Designing a nanobody against YmgB/AriR

The target is the biofilm development protein YmgB/AriR: MSQINSVELGGSRFNSTVYISESDVIQDIKIELASSGRLVNNKAIMIKLLERLETEKDVVQSDIFRNALEHVVYRTPDDLI

The starting nanobody, numbered sequentially rather than by an antibody scheme, is: QVQLQESGGGSVQAGGSLRLSCVASGSNLSLIYSDWYRQAPGKQRELVAGISLKGHTLYGDFVKGRFTISRDNAKNTVYLQMDSLKPEDTAVYYCAALIMDESGGYDYYWGHGTQVTVSS

Structure prediction before any mutation:
């Protein structure tokens, strides 16, 4: 499955390779944050991913968003409490 | 130290039911988003169900109303009720969760997995 803004409803299949990688979602979120004048950092990106997960109904998209969330949320022994 | 522990797996005949539990251990945790995944022999891991802090749920298409995810925030526990089990549901089931600790830090955790075997 691929889903990109260039894959608009009713758009050409040829022009609308639906992406879906974690880095593409993260990049779109960074652009969204920057265009709204918001700070672009991992916490802000995480919050946006959580917002998408709250409303996403497609299981493949949800899997991509949670994988992006895992990538953004860095886990190391020094960060465990 | 934060850990996720699944339980409730086992062997069952087709048409039967199992209830999986996933308990997050640690002090003053919040489960922000929780998931169940499964991996059958020779297949890629696939998302079974997800539940948000507010209780919004999502299910994989193959579930077709047979499974129900739920959470008990007081117990830091996520459940998967599995009804009308089929042999193709045989897999290792993994719990995963985004957890906020008492310091306000966030991390994503995975359980060790619990085997579900459905005999025809």
């Amino acid at each position: 499955m691929s889903q990109i803004n260039s894959v608009e409803l009713g758009g050409s299949r040829f022009n609308s390779t639906v992406y879906i990688s974690e880095s593409d979602v993260i990049q779109d979120i960074k652009i969204e944050l920057a265009s709204s004048g918001r700070l672009v950092n991992n916490k802000a990106i995480m919050i946006k991913l959580l917002e998408r997960l709250e409303t996403e109904k497609d299981v493949v998209q949800s899997d991509i968003f949670r994988n992006a969330l895992e990538h953004v949320v860095y886990r190391t022994p020094d960060d465990l409490i | 130290q934060v850990q996720l522990q699944e339980s409730g797996g086992g062997s069952v005949q087709a048409g039967g039911s199992l209830r999986l539990s996933c308990v997050a251990s640690g002090s003053n945790l919040s489960l922000i988003y929780s998931d169940w995944y499964r991996q059958a022999p020779g297949k890629q891991r696939e998302l079974v169900a997800g539940i948000s802090l507010k209780g919004h749920t999502l299910y994989g298409d193959f579930v077709k109303g047979r499974f129900t995810i739920s959470r008990d925030n007081a117990k830091n526990t996520v459940y998967l009720q599995m009804d009308s089990l089929k042999p193709e549901d045989t897999a290792v089931y993994y719990c995963a969760a985004l957890i906020m600790d008492e310091s306000g830090g966030y991390d994503y955790y995975w359980g060790h997995g619990t085997q579900v075997t459905v005999s025809s």

All structures and binding outcomes here are computed, and none is measured.

Problem: How does G55D+G105R compare with the starting binder, the first reference?

Solution: Predicted affinity increases, and this variant becomes the reference. Neither glycine holds a steady target contact, nor does Asp55 in CDR2, while Arg105 in CDR3 only grazes target Leu80. Binder Tyr108 even loses its hydrogen bond to target Arg66, so the contacts do not explain the gain.

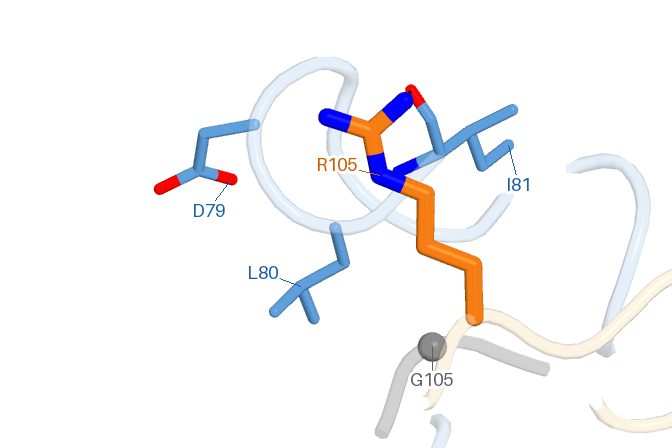
G105R near target Asp79, Leu80 and Ile81, with the old side chain gray, the new one orange and target residues blue. The close-ups each come from a single predicted structure, whose polar contacts are dashed; the discussion ignores those that don't recur across predictions.

Problem: What does Y33L do in CDR1?

Solution: It brings a large increase in predicted affinity and is carried forward. Tyr33 lies against target Leu53, whereas Leu33 meets target Arg66. Binder Leu47 also gains contact with Arg66 as binder Tyr37 lets go of it, and binder His56 loses a hydrogen bond to the target Glu54 backbone. A smaller nonpolar side chain may fit better beside the arginine's hydrocarbon stem.

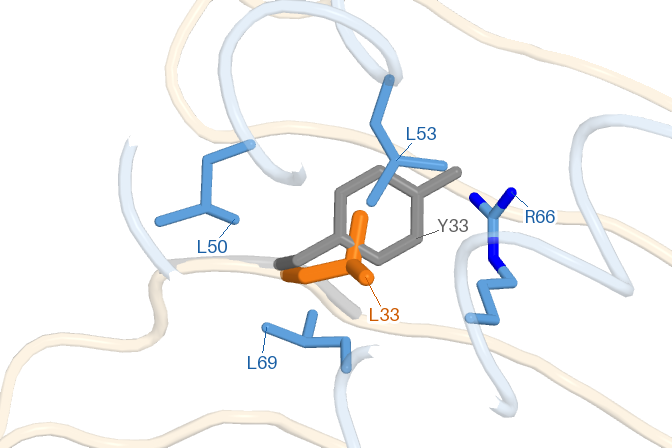
Y33L with target Leu50, Leu53, Arg66 and Leu69.

Problem: How does G50Y+Y106I+Y108K fare?

Solution: Predicted affinity decreases sharply, and no reliable complex is modelled. In the reference, CDR2 Gly50 sits near target Arg66, while in CDR3 Tyr106 covers target Met46 and Tyr108 covers target Leu69, Glu70 and Val73. Crowding at 50 or the loss of either ring could be responsible.

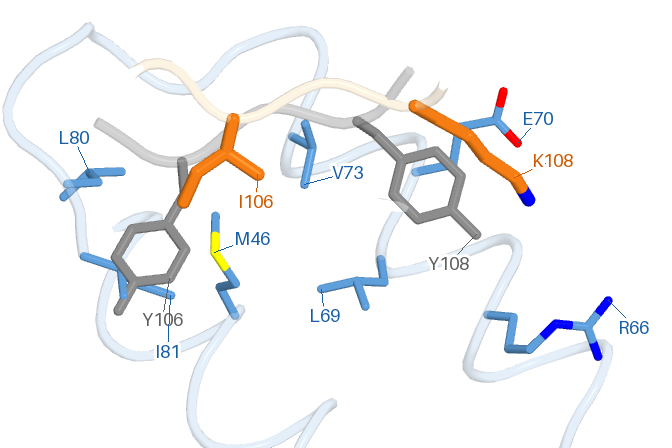
Y108K and Y106I with target Met46, Leu69, Glu70 and Val73.

Problem: What follows from I51D+L53H in CDR2?

Solution: Predicted affinity decreases. Before and after, binder position 51 only brushes target Arg66, and position 53 target Glu54. However, binder Ser52 loses its hydrogen bond to Glu54, and Leu33 moves from target Arg66 to Leu50. Polar replacements on both sides of Ser52 may unsettle the loop.

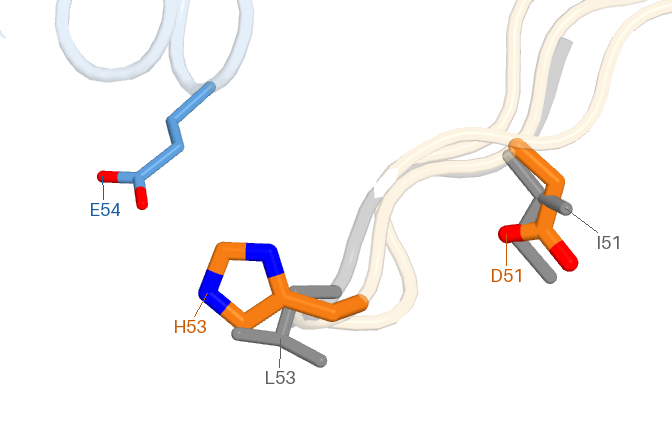
I51D and L53H near target Glu54.

Problem: What is the effect of D35Y+K54H?

Solution: The variant has no dependable docked structure, and predicted affinity falls steeply. It removes the salt bridge from CDR1 Asp35 to target Arg66 and replaces CDR2 Lys54, which rests against target Glu54. Both mutations plausibly weaken the match of opposite charges.

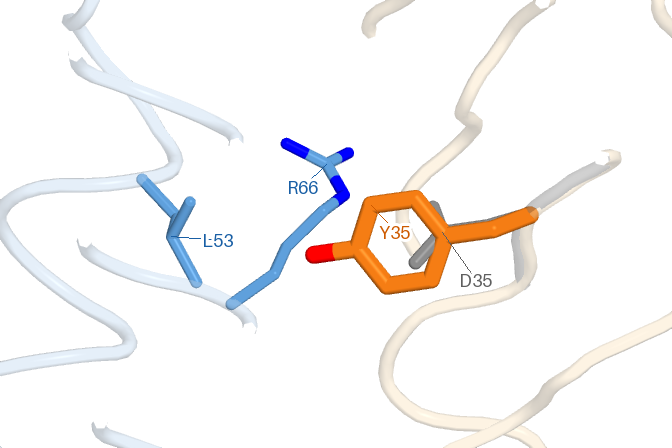
D35Y overlaid on the reference pose, with target Leu53 and Arg66.

Problem: How does L58H alone compare with the reference?

Solution: A large decrease in predicted affinity results, with the binder's placement uncertain. Leu58 in CDR2 lies against target Lys57, Val59 and Ser62. In this background, the more polar histidine apparently cannot make up for that packing.

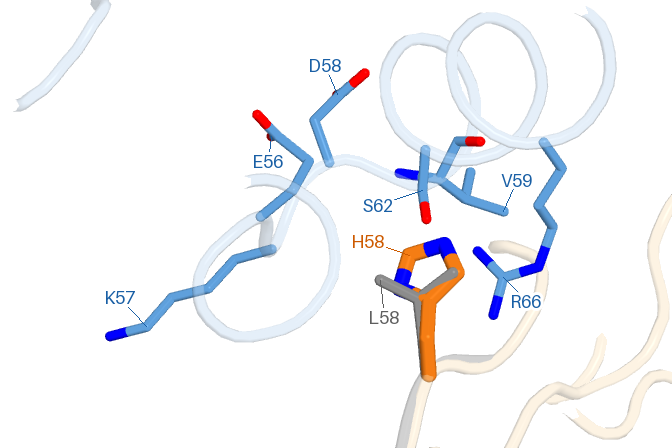
L58H overlaid on the reference pose, with target Lys57, Val59, Ser62 and Arg66.

Problem: What happens with S52R+Y108R?

Solution: Predicted affinity drops far, and no convincing binding arrangement emerges. Binder Ser52 hydrogen-bonds to target Glu54, and Tyr108 rests on target Leu69, Glu70 and Val73. Arginine could in principle pair with either glutamate, but it may be too long at 52 and a poor substitute for the ring at 108.

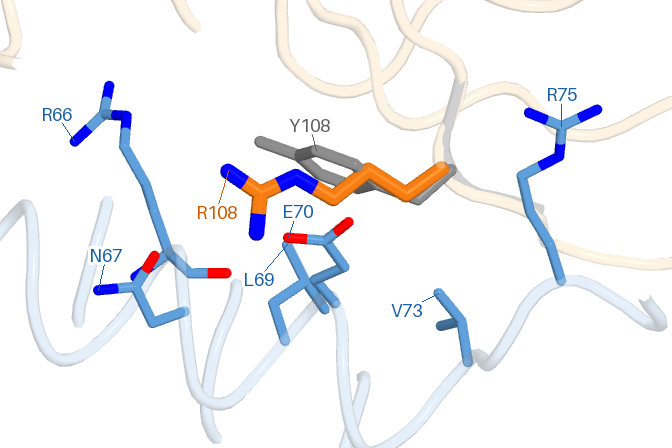
Y108R overlaid on the reference pose, with target Leu69, Glu70 and Val73.

Problem: What does L98F+Y108F do in CDR3?

Solution: It lowers predicted affinity. Phe98 keeps the leucine's contacts with target Leu50, Leu69 and Val73 and adds Met46. Phe108 stays on target Leu69 and Glu70 but trades Val73 for Arg66. Binder Leu33 shifts from target Arg66 to Leu50, so the extra bulk may displace neighbors that already fit well.

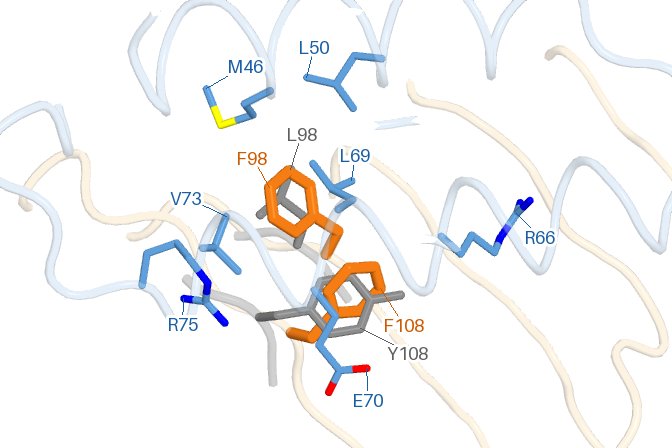
L98F and Y108F with target Met46, Leu50, Arg66, Leu69, Glu70 and Val73.

Problem: What is the result of S52K+Y108E?

Solution: Predicted affinity decreases greatly, leaving no trustworthy model of the complex. The binder again gives up Ser52, its hydrogen-bonding partner for target Glu54, along with the ring at 108. Glu108 might also be repelled by target Glu70, although variants with a positive charge at 108 fare badly too.

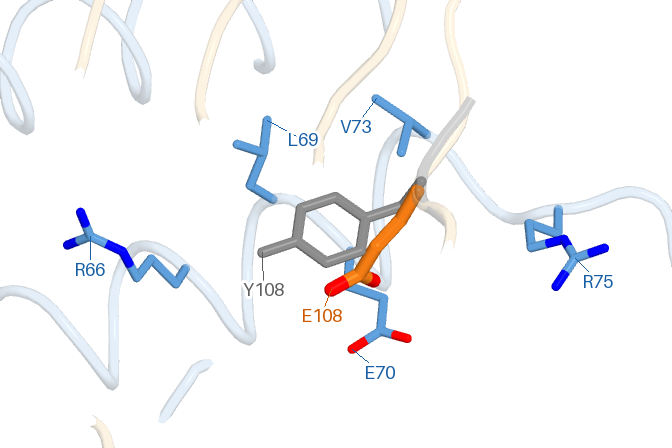
Y108E overlaid on the reference pose, with target Arg66, Leu69, Glu70 and Val73.

Problem: How does D35Y+H56N perform?

Solution: Predicted affinity is much lower, and the binding mode is unresolved. In the reference, CDR2 His56 touches target Glu54 and hydrogen-bonds to the target Glu56 backbone. Both variants containing D35Y lose heavily, which points to the salt bridge with target Arg66, though neither isolates it.

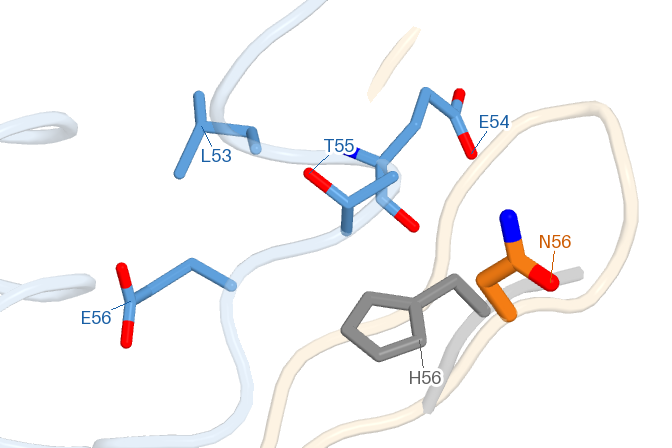
H56N overlaid on the reference pose, with target Glu54 and Glu56.

Problem: What comes of L98F+Y108N?

Solution: The decrease in predicted affinity is large. Binder Phe98 makes the same contacts as in L98F+Y108F, but Asn108 retains only target Glu70, leaving Leu69 and Val73. These two variants differ only at 108, so the steeper loss here suggests that an aromatic ring suits this partly hydrophobic stretch of helix.

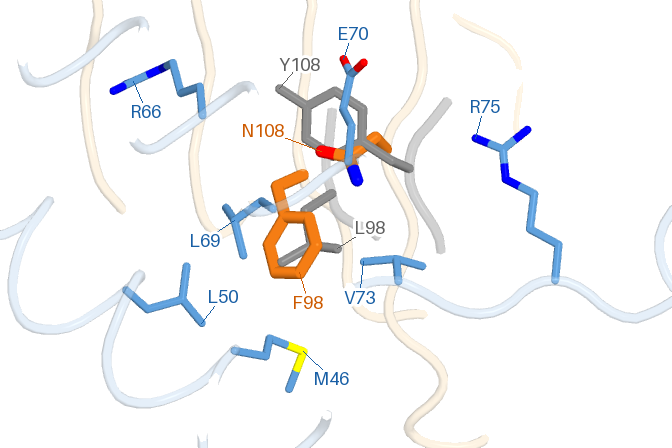
L98F and Y108N with target Met46, Leu50, Leu69, Glu70 and Val73.

Problem: How does G50W+Y109E change the prediction?

Solution: Predicted affinity decreases substantially. Unlike glycine, Trp50 reaches target Leu53 and Ser62, while CDR3 Glu109 loses the tyrosine's faint contact with target Arg75. Binder Leu33 and Leu47 come away from target Arg66, which hydrogen-bonds to binder Tyr37 and Tyr108 instead. The bulky indole may force a less favorable arrangement around that arginine.

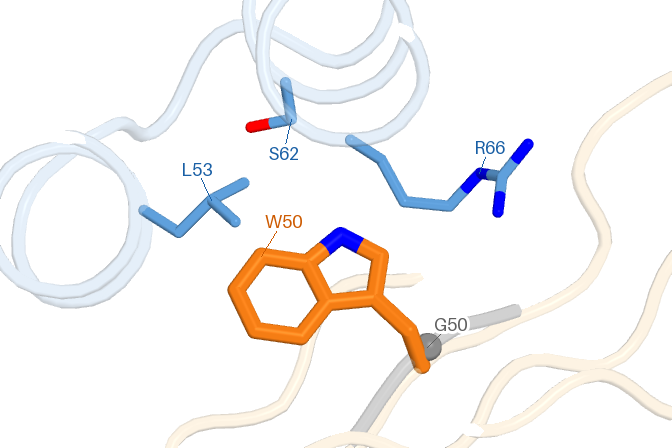
G50W with target Leu53, Ser62 and Arg66.

Problem: What does L33Y+H56V do?

Solution: It causes a large fall in predicted affinity. Binder Tyr33 returns to target Leu53 and leaves Arg66. Val56 still touches target Glu54 but lacks the histidine's hydrogen bond to the Glu56 backbone. Reversing Y33L probably accounts for part of the loss, and valine may contribute.

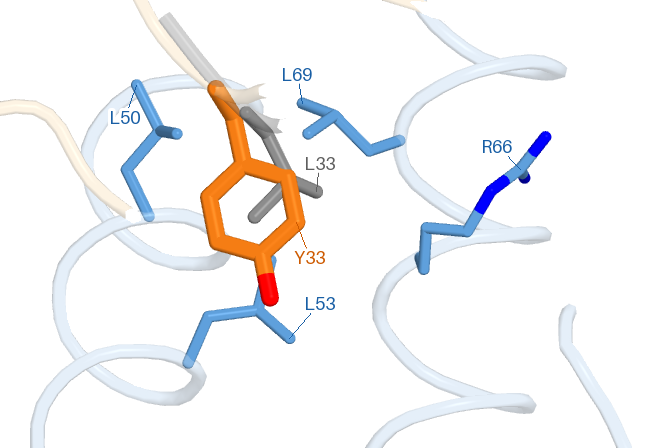
L33Y with target Leu50, Leu53, Arg66 and Leu69.

Problem: Where does H56T+Y59F stand against the reference?

Solution: Predicted affinity increases, making this the new reference. Binder Thr56 keeps contact with target Glu54 and hydrogen-bonds to it, in place of the histidine's bond to the Glu56 backbone. CDR2 Phe59, like the tyrosine, only skims target Val59, and binder Leu98 gains target Met46. A short hydroxyl donor suits a carboxylate, so Thr56 is the likelier contributor, though it is not tested alone.

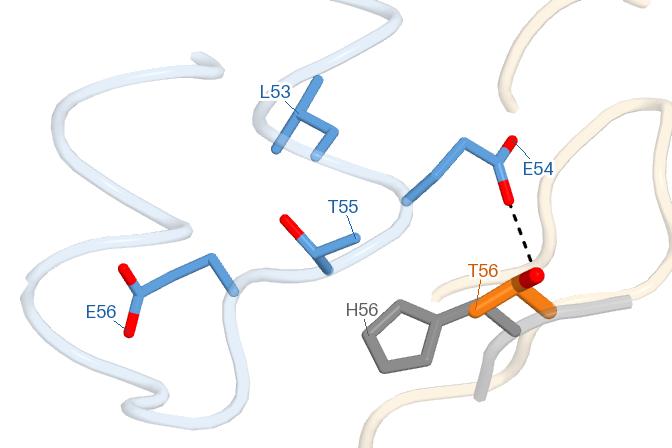
H56T with target Leu53, Glu54, Thr55 and Glu56.

Problem: How does S52T+L58H+D107G fare?

Solution: Predicted affinity rises, and all three mutations are kept. Binder Thr52 preserves the serine's hydrogen bond to target Glu54 and adds packing. His58 leaves target Lys57 and Val59 for Leu53 and Ser62, hydrogen-bonding to Arg66 and the Glu56 backbone. CDR3 Gly107 gives up the aspartate's contact with target Arg75. Since L58H alone is strongly unfavorable in the earlier reference, its effect appears to depend on the surrounding mutations.

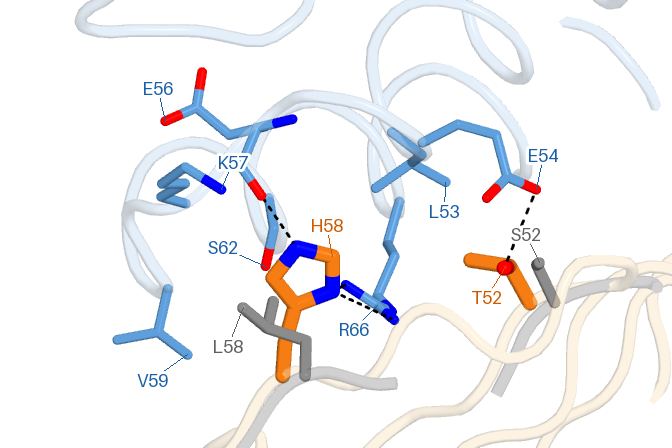
L58H and S52T with target Leu53, Glu54, Glu56, Ser62 and Arg66.

Problem: What is the outcome of F59M+L98S?

Solution: Predicted affinity decreases sharply, and the binder cannot be placed with confidence. In the reference, Phe59 hardly meets the target, whereas Leu98 nestles among target Met46, Leu50 and Val73. A small polar serine would leave that hydrophobic patch poorly covered, making it the more likely cause.

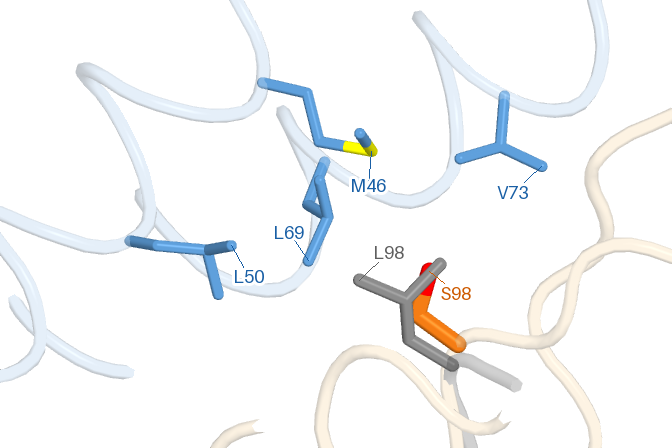
L98S with target Met46, Leu50, Leu69 and Val73.

Problem: What does L33R+T56A change?

Solution: Predicted affinity drops steeply, with no reliable bound structure. Binder Leu33 now contacts both target Leu53 and Arg66, so arginine would put a positive charge beside another. Ala56 lacks the hydroxyl with which threonine can hydrogen-bond to target Glu54. Either could explain the loss.

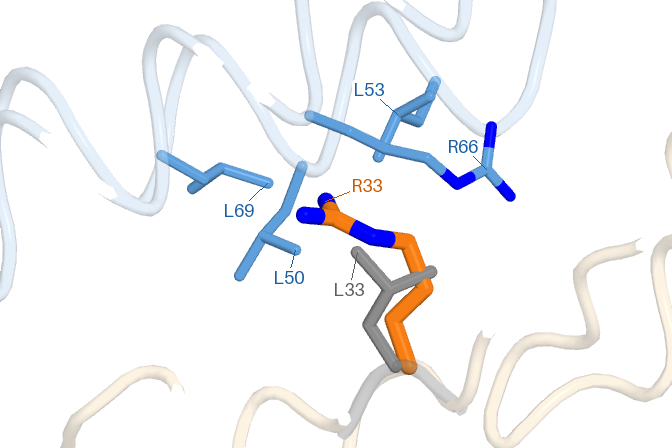
L33R overlaid on the reference pose, with target Leu53 and Arg66.

Problem: How does G50L+F59I+Y108A compare?

Solution: Its predicted affinity is far lower. Binder Leu50 presses against target Arg66, which glycine only grazes, and Arg66 loses its hydrogen bond to binder His58 and its contact with Leu47. Ile59 remains peripheral, while Ala108 keeps target Glu70 but loses Val73. Crowding at 50 and the missing ring are both plausible causes.

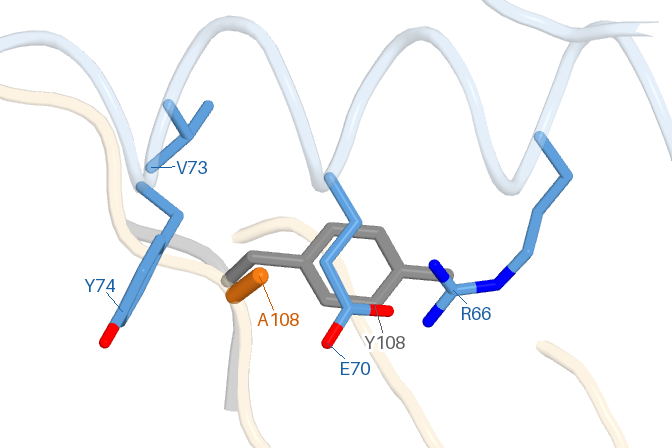
Y108A with target Arg66, Glu70, Val73 and Tyr74.

The best design overall carries Y33L+S52T+G55D+H56T+L58H+Y59F+G105R+D107G, with a confidently modelled interface and much higher predicted affinity than the start: QVQLQESGGGSVQAGGSLRLSCVASGSNLSLILSDWYRQAPGKQRELVAGITLKDTTHFGDFVKGRFTISRDNAKNTVYLQMDSLKPEDTAVYYCAALIMDESGRYGYYWGHGTQVTVSS

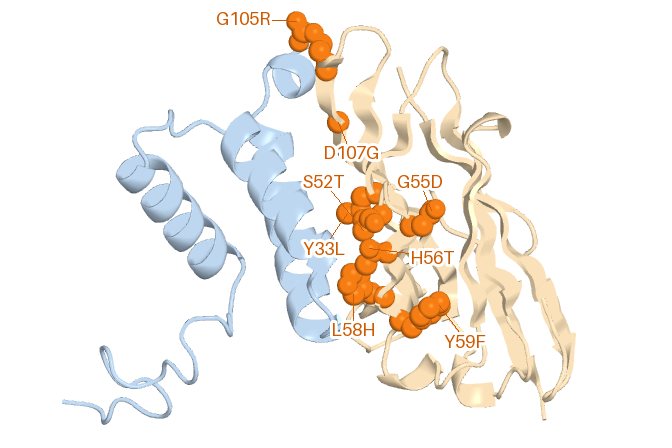
The final complex, with the target pale blue, the binder pale orange and the side chains that differ from the start as orange spheres.

The predictions favor a binder that surrounds target Arg66 with an acid at 35, leucines at 33 and 47, and room left by Gly50. Leucine over tyrosine at 33 is the only gain traced to a single mutation. Target Glu54 appears to prefer short hydroxyl side chains, Thr52 and Thr56, with binder Lys54 alongside. His58 adds hydrogen bonds, but is favored only in the later background.

The target's hydrophobic patch of Met46, Leu50 and Val73 is best served in these models by binder Leu98, supported by Ile32, Tyr106 and the ring of Tyr108. Framework Tyr37 and Trp110 hydrogen-bond to target Asp63 and Glu70, though neither is varied.

The predictions disfavor variants with bulk at 50, tyrosine at 35, tyrosine or arginine at 33, long basic residues at 52, serine or phenylalanine at 98, or a nonaromatic residue at 108. Most of these mutations come in combinations, so their individual costs remain uncertain.